Side-chain changes in a nanobody against a DUF4288 protein

The site on this DUF4288 domain-containing protein from Bacteroidota mixes aliphatic and aromatic side chains with acids, amides and hydroxyls. A binder has to cover the nonpolar surface without burying polar groups that lack partners. All structures and binding effects described here are computed predictions, not measurements.

Target sequence: MKKITLYEFESPNIKISMKVYFNDRNELIFDGYDIGKTVNELMGDSDYEYQYTIQFEEAKKIANLFNVNIDEKIAFLKEIKSRFNENDAYSKFGRFMRENNIEFESFTWS

Starting nanobody sequence: QVQLVESGGGSVQAGGSLRLSCAASGNTFSLFISGWFRQAPGKEREGVAALIRDDGKTYYADSVKGRFTVSLDNAKNTVYLQMNSLKPEDTALYYCAALSAPHLSQFLLGEGIDYWGQGTQVTVSA

The two are predicted to dock like this:
């Protein structure tokens, strides 16, 4: 299962990584992960993970909106990257799904 | 595009309370993190509190933990900062801020903030 990187950023104080992939249950995963020195020093834990989980039938709606074949999984993931590749990719993707009535689960860890 | 307008600042004696409000208008469904910064005279602007709009989790600077509470009223698109047990060192210009991305560390550092309010003055006298 290949993961496509949407966005990466690194500085002395902040590391950000956002990726999309299909998991072993054929669910579309948008997985984001941040490490921040200031959060650790001021508020405790340094790691922050944020994730969307989209069932395959909902991901097919996304592929249809993009006019791509979801069975071409890498091409579909790259199409997501072509549209959602900046530091706000997570919020923009969430807005896109809500605006198009795509059901998803979201989860954050800190 | 989003506009943020603060209100509720003023003068209060030490030990008192104030509640700041930050009304958001425009494309507010794009916002992921909302919160508050402050800048005292001669000091750098610092993060005070942050709220993740999706799940309501909140984060506070150590200097205000237990005294300040950040909250969101979605129906009014308004973020609040309840400030209790105020001290003279809380005297500052308070700014509402918002970020369209989930990056809590970026927000807390004040880096790349998408939207700032104009600021509202809080003065705490001894």
């Amino acid at each position: 299962m290949k993961k496509i990187t949407l966005y990466e950023f690194e500085s002395p104080n902040i590391k950000i990584s956002m990726k999309v992939y299909f998991n072993d249950r054929n669910e579309l995963i948008f997985d984001g992960y941040d490490i921040g020195k200031t959060v650790n020093e001021l508020m405790g834990d340094s790691d922050y993970e944020y994730q969307y989980t989209i069932q395959f039938e909902e991901a097919k709606k996304i592929a249809n909106l993009f006019n791509v074949n979801i069975d071409e999984k890498i091409a579909f993931l790259k199409e997501i990257k072509s549209r959602f590749n900046e530091n706000d990719a997570y919020s923009k993707f969430g807005r896109f799904m809500r605006e198009n009535n795509i059901e998803f689960e979201s989860f954050t860890w800190s | 595009q989003v506009q943020l307008v603060e209100s509720g600042g003023g003068s209060v004696q030490a030990g008192g309370s104030l509640r700041l409000s930050c009304a958001a208008s425009g494309n507010t469904f794009s916002l992921f993190i909302s919160g508050w910064f402050r800048q005292a005279p001669g000091k750098e602007r610092e993060g005070v509190a942050a709220l993740i709009r999706d799940d309501g989790k909140t984060y506070y600077a150590d200097s205000v933990k237990g005294r300040f509470t950040v909250s969101l009223d979605n129906a009014k698109n308004t973020v609040y900062l309840q400030m209790n047990s105020l001290k003279p060192e809380d005297t500052a210009l308070y700014y509402c801020a918002a970020l369209s991305a989930p990056h809590l560390s970026q927000f807390l550092l004040g880096e790349g903030i998408d939207y700032w309010g104009q600021g509202t003055q809080v003065t705490v006298s001894a």

Numbering is sequential along each chain. The starting nanobody, which meets the target mainly through CDR3, is the first baseline. Each design is compared with the baseline and replaces it only if predicted to be better.

The first design is H103I+L109T, both in CDR3. His103 packs against target Ile16, Met18 and Asp34 and hydrogen-bonds to Asp34, Tyr50 and the Asn87 backbone, while Leu109 contacts target Ile14 and Thr38. Predicted recognition of the target is far poorer. No reliable pose emerges. Isoleucine cannot make the histidine's side-chain hydrogen bonds, a plausible cause, though L109T may contribute.

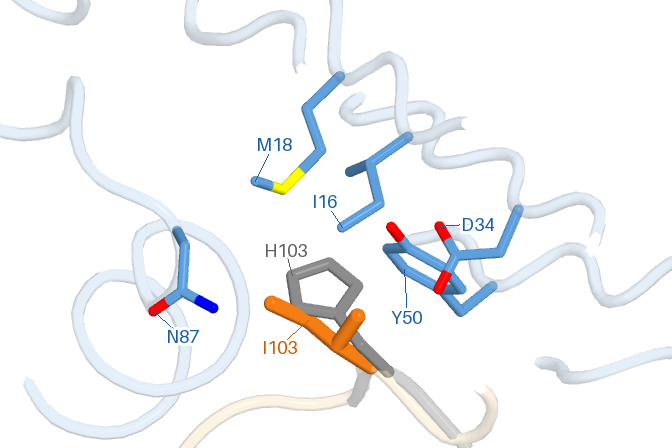
H103I laid onto the earlier pose, with the old side chain gray, the new one orange and target Ile16, Met18, Asp34, Tyr50 and Asn87 blue. Dashes in these pictures mark polar contacts in a single prediction; the text follows the consensus of the predictions, so the two can differ.

S105I replaces a CDR3 serine that only grazes target Ile14 and Gly36. Given this change, the model expects improved binding, and the design becomes the baseline. Ile105 packs against target Ile14, Asp34, Gly36, Met43, Ser46, Asp47 and Tyr48, probably filling space that serine leaves empty. Binder Glu111 also gains a hydrogen bond to target Asn13.

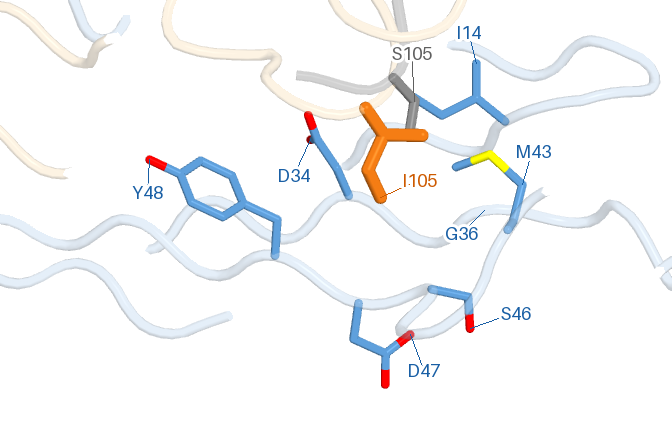
S105I with target Ile14, Asp34, Gly36, Met43, Ser46 and Tyr48.

S30K+I105L changes that isoleucine along with CDR1 Ser30, which lies at the fringe of target Arg95. Predicted binding holds, and the baseline stays. Lys30 remains peripheral, while Leu105 contacts target Asp34, Ile35, Met43, Asp47 and Tyr48. An aliphatic side chain of equal size seems to serve despite its different branching.

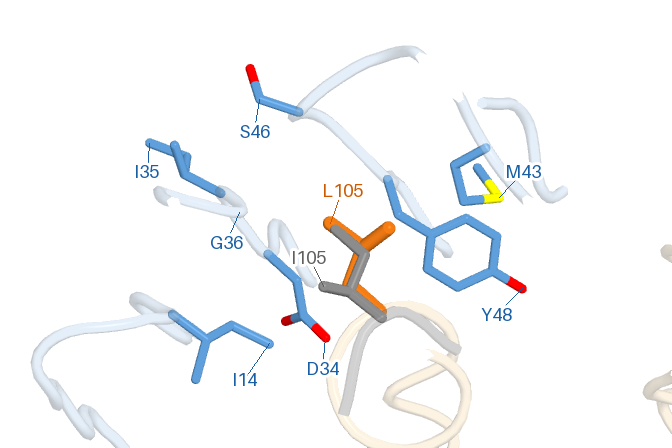
I105L with target Ile14, Asp34, Ile35, Met43 and Tyr48.

D55N+I105V alters CDR2 Asp55, now only marginally touching target Thr108, and shortens the broadly packed Ile105. In this model, the pair leaves the nanobody worse at binding. Val105 reaches only target Ile14 and Val39, Asn55 has no stable contact, and binder Lys57 loses a hydrogen bond to target Thr108. Either change could be responsible.

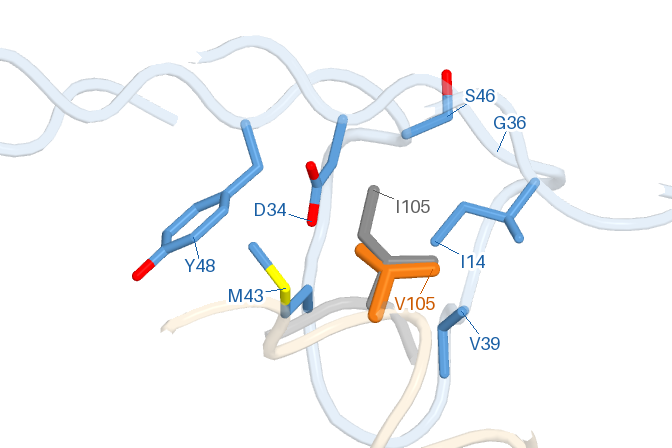
I105V with target Ile14, Asp34, Val39, Met43 and Tyr48.

I105T puts a smaller, polar residue into the space between target Ile14 and Tyr48. It likely makes a looser binder than the baseline, according to the prediction. Thr105 retains only target Ile14. Threonine is β-branched like isoleucine, so the loss probably reflects reduced bulk, added polarity or both.

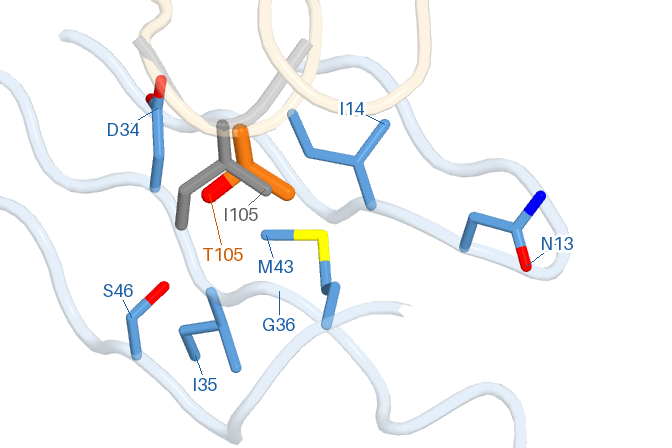
I105T with target Ile14, Asp34, Gly36, Met43 and Ser46.

Y59F+I105V combines the shortening of Ile105 with removal of the hydroxyl from CDR2 Tyr59, which here skims target Tyr48 and Ser110. Modelled recognition is poorer. Phe59 packs on target Ser110, and Val105 contacts only target Ile14 and Met43. Both valine designs thus lose packing, which suggests valine is too small, although neither isolates it.

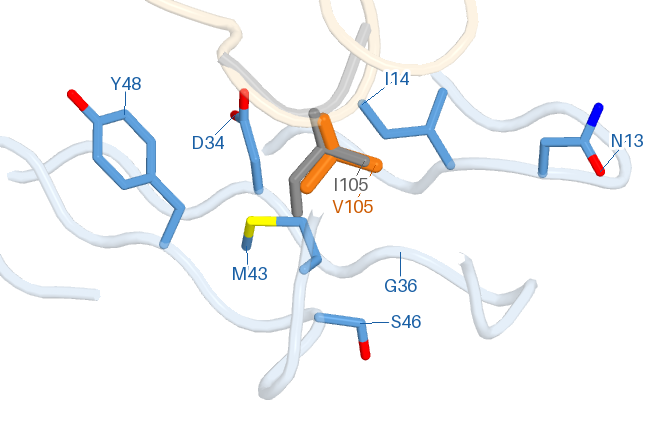
I105V with target Ile14, Asp34, Gly36, Met43 and Tyr48.

S30A+L104M changes the peripheral Ser30 and CDR3 Leu104, which rests on target Tyr48. The model expects essentially unaltered binding, and the baseline is kept. Ala30 stays marginal to target Arg95. Met104 keeps target Tyr48 and adds Met43, with no evident net benefit.

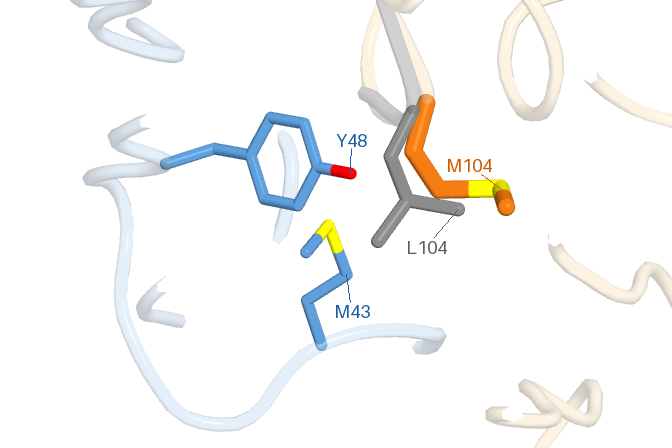
L104M with target Met43 and Tyr48.

L104I exchanges the same leucine on target Tyr48 for its isomer. Predicted binding improves, and the change is carried forward. Ile104 contacts target Met43 and Tyr48, while binder Lys57 loses a hydrogen bond to target Thr108. Methionine reaches the same residues, so contacts alone do not explain the gain; the more constrained isoleucine may fit better.

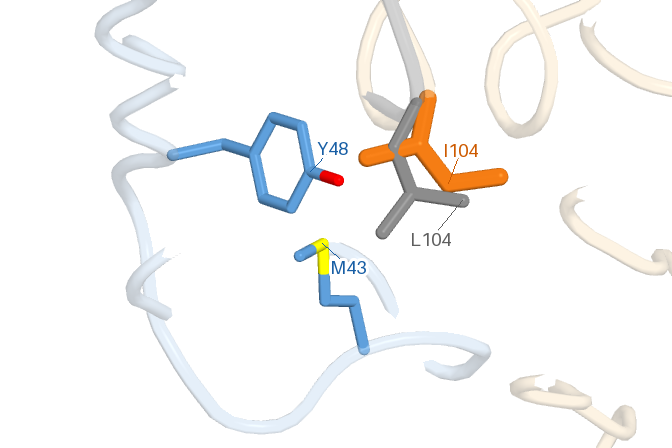
L104I with target Met43 and Tyr48.

P102N+Q106L changes CDR3 Pro102, which lies against target Tyr50 and Tyr90, and Gln106, now loosely adjacent to target Phe9, Ile14 and Ile16. In this model, the pair leaves the nanobody better at binding, and both changes enter the baseline. Asn102 keeps both tyrosines, and Leu106 packs on target Ile14, plausibly a better match for these nonpolar surroundings. The gain comes even though binder His103 loses its packing on target Asp34 and its hydrogen bond to Tyr50.

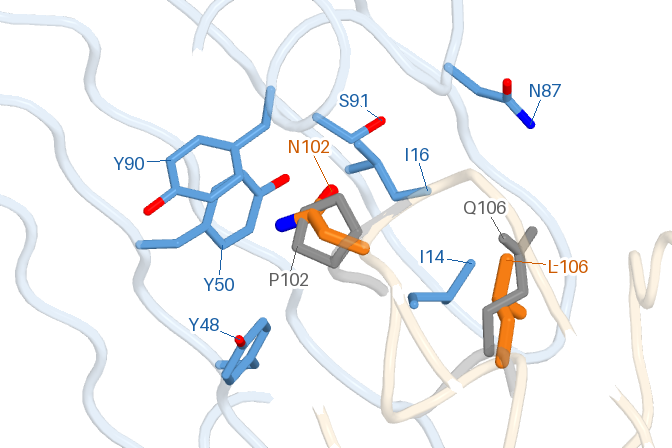
P102N+Q106L with target Ile14, Ile16, Tyr50 and Tyr90.

Y59I+N102Q replaces Tyr59, hydrogen-bonded to target Ser110 in this baseline, and lengthens Asn102 beside the target tyrosines. The predicted result is a looser binder. Ile59 packs on target Trp109 but has no hydroxyl for Ser110. Gln102 keeps the tyrosines and adds a hydrogen bond to the target Asn87 backbone. The lost Ser110 bond may outweigh the new one, but the two effects are not separated.

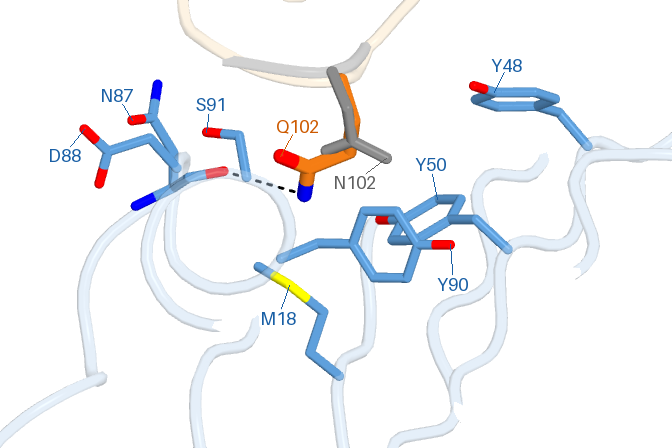
N102Q with target Tyr50, Asn87 and Tyr90.

N102P restores the original proline against target Tyr50 and Tyr90 while keeping Leu106. Predicted recognition is poorer. Pro102 touches the same tyrosines, and binder His103 regains packing on target Asp34, so the contacts do not account for the loss. Asparagine itself therefore helps in this background, perhaps by allowing a loop conformation that proline restricts.

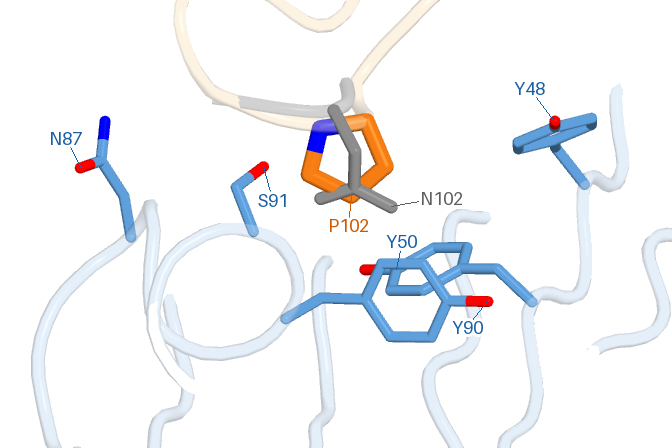
N102P with target Tyr48, Tyr50 and Tyr90.

D54S+S100G changes CDR2 Asp54, which barely reaches target Arg98, and CDR3 Ser100, whose backbone hydrogen-bonds to target Ser91. Expected binding is about the same, and neither change is kept. Ser54 makes no lasting contact. Gly100 preserves the hydrogen bond, which needs no side chain.

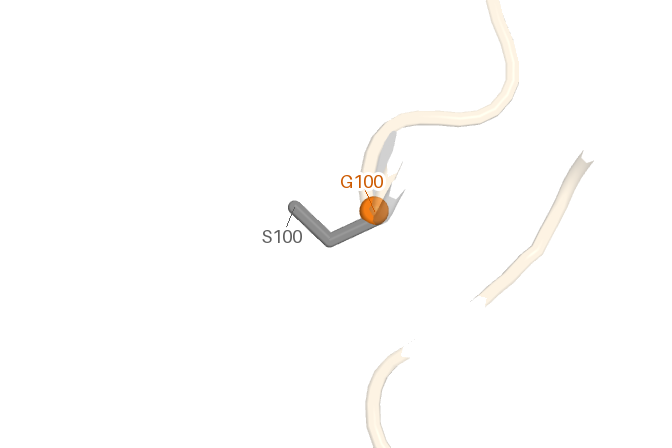
S100G, with no target residue close enough to be drawn.

F29Y+I104T adds a hydroxyl to CDR1 Phe29, at the edge of target Arg95, and replaces Ile104 on target Tyr48. Predicted binding worsens sharply. Tyr29 packs on target Arg95, while Thr104 contacts target Met43 and loses Tyr48. Leucine, methionine and isoleucine all cover that ring, so its loss is a likely cause, though F29Y may share responsibility.

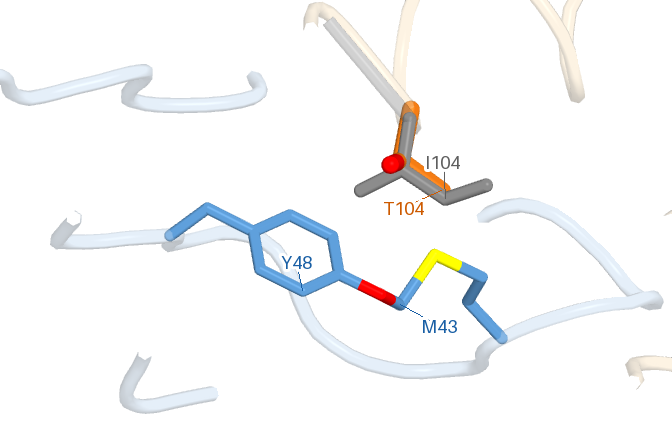
I104T with target Met43 and Tyr48.

F32S+N102M changes CDR1 Phe32, packed against target Tyr90 and Ser91, and Asn102, which also touches Tyr90. In this model, the nanobody becomes far worse at binding. Ser32 only brushes target Ser91, whereas Met102 contacts target Tyr48, Tyr50 and Tyr90. Removing the phenyl ring from the target helix probably costs more than methionine returns, although methionine may itself be unsuitable.

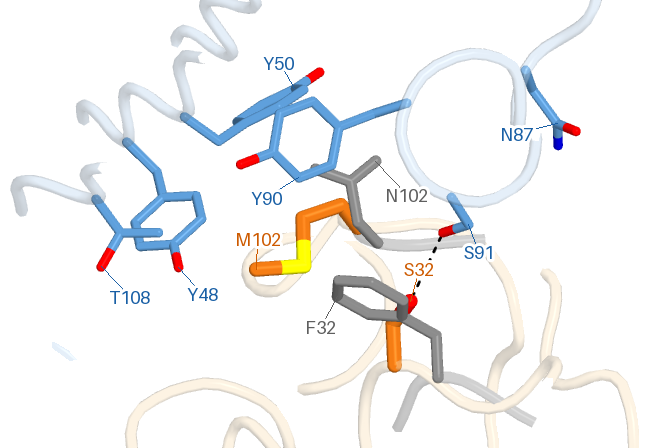
F32S+N102M with target Tyr48, Tyr50, Tyr90 and Ser91.

F32I+A101F replaces the same phenylalanine and enlarges CDR3 Ala101, which sits against target Asn87 and Asp88. The prediction is a far looser binder than the baseline. The complex has no dependable pose, so new contacts cannot be assigned. Loss of the ring at position 32, crowding at position 101, or both could explain this.

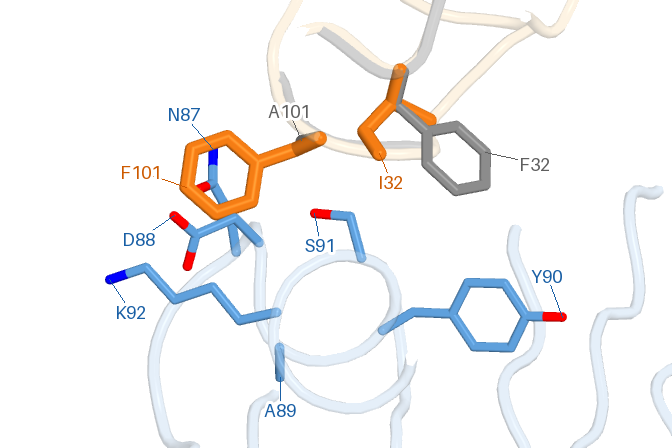
F32I+A101F laid onto the earlier pose, with target Asn87, Asp88, Tyr90 and Ser91.

D55N+L109P changes Asp55, still marginal to target Thr108, and Leu109, which now packs on target Asn13. Modelled recognition is far poorer. Asn55 stays marginal, Pro109 makes no stable contact, and binder Glu111 loses its hydrogen bond to target Asn13. Proline may distort this end of CDR3, but a cost from D55N cannot be excluded.

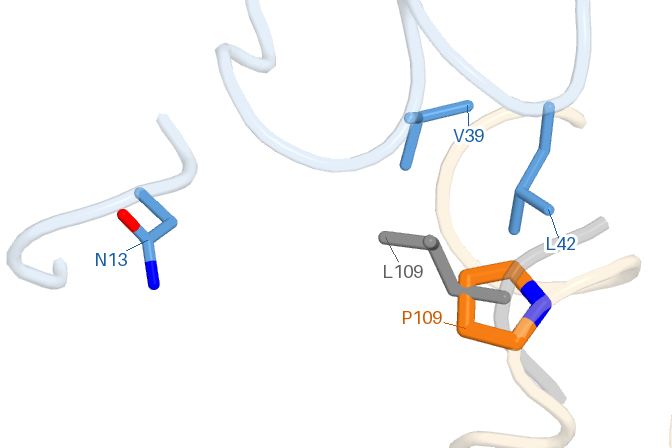
L109P with target Asn13, Val39 and Leu42.

A101T modestly enlarges the alanine against target Asn87 and Asp88. The model expects improved binding, and this design becomes the baseline. Thr101 contacts the same residues and shows no new hydrogen bond. The reason is therefore uncertain, though a small polar side chain may fit this polar loop more closely.

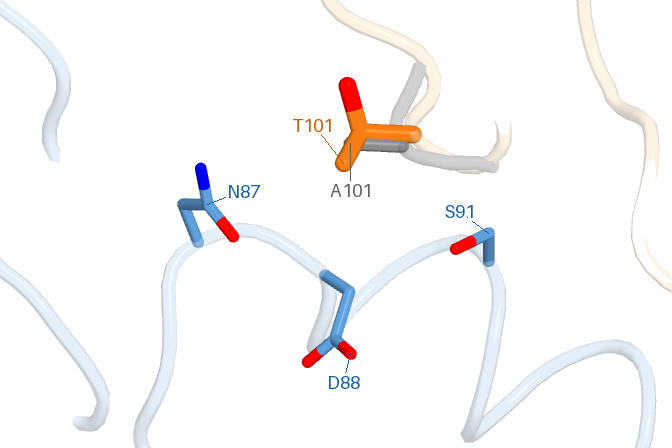
A101T with target Asn87, Asp88 and Ser91.

S30E places an acid where serine barely reaches target Arg95. Predicted binding holds, and the baseline stays. Glu30 is equally peripheral and forms no salt bridge. Together with the lysine and alanine designs, this suggests that position 30 is too far out for its charge to matter.

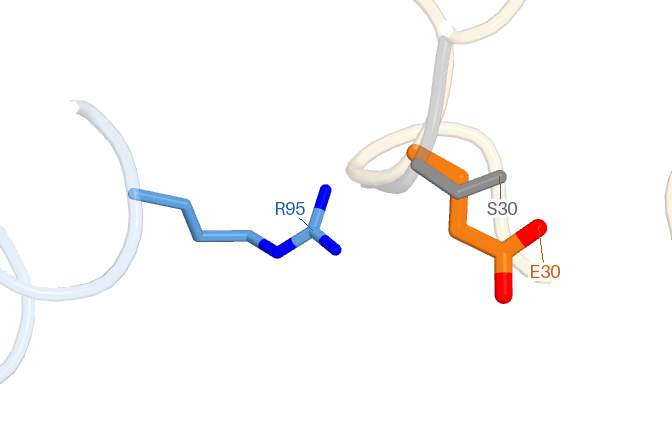
S30E with target Arg95.

I105S returns to serine where isoleucine packs on target Ile14, Asp34, Gly36, Ser46 and Tyr48. In this model, it leaves the nanobody worse at binding. Ser105 contacts only target Val39. Binder Tyr59 also loses its hydrogen bond to target Ser110, and binder Glu111 its packing on target Asn13, suggesting that bulk at position 105 helps seat the wider interface.

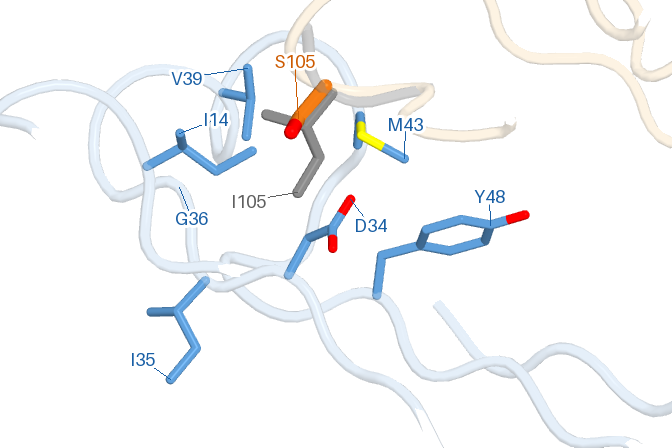
I105S with target Ile14, Asp34, Gly36, Val39 and Tyr48.

The best design is A101T+P102N+L104I+S105I+Q106L, with every change in CDR3. It is predicted to bind far better than the starting nanobody, and its modelled interface is confident.

Final sequence: QVQLVESGGGSVQAGGSLRLSCAASGNTFSLFISGWFRQAPGKEREGVAALIRDDGKTYYADSVKGRFTVSLDNAKNTVYLQMNSLKPEDTALYYCAALSTNHIILFLLGEGIDYWGQGTQVTVSA

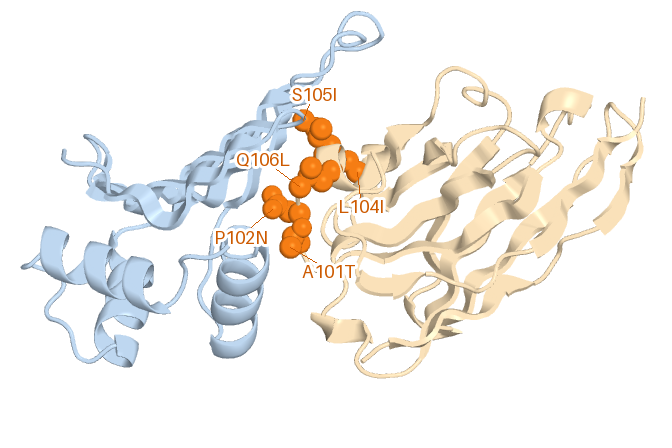
The final complex, with the target pale blue, the binder pale orange and the changed side chains as orange spheres.

The predictions favor a binder that covers the target's strands with sizeable aliphatic side chains from CDR3. The clearest case is position 105, where isoleucine spans target Ile14, Asp34, Gly36, Ser46 and Tyr48 and leucine appears tolerable. Position 104 favors isoleucine on target Tyr48, and leucine at 106 adds packing on target Ile14, though its benefit is not isolated. Beside these, the predictions favor polar residues: threonine at 101 against target Asn87 and Asp88, asparagine at 102 against target Tyr50 and Tyr90, and the original His103, hydrogen-bonded to target Asp34 and the Asn87 backbone.

Paired changes support, less directly, keeping Phe32 on target Tyr90 and Ser91, Tyr59 on target Ser110, and Leu109 beside target Asn13. Position 30 appears indifferent to the residues tried. The predictions argue against small or polar residues at 105 and proline at 102, and more tentatively against threonine at 104, an aromatic ring at 101 and proline at 109.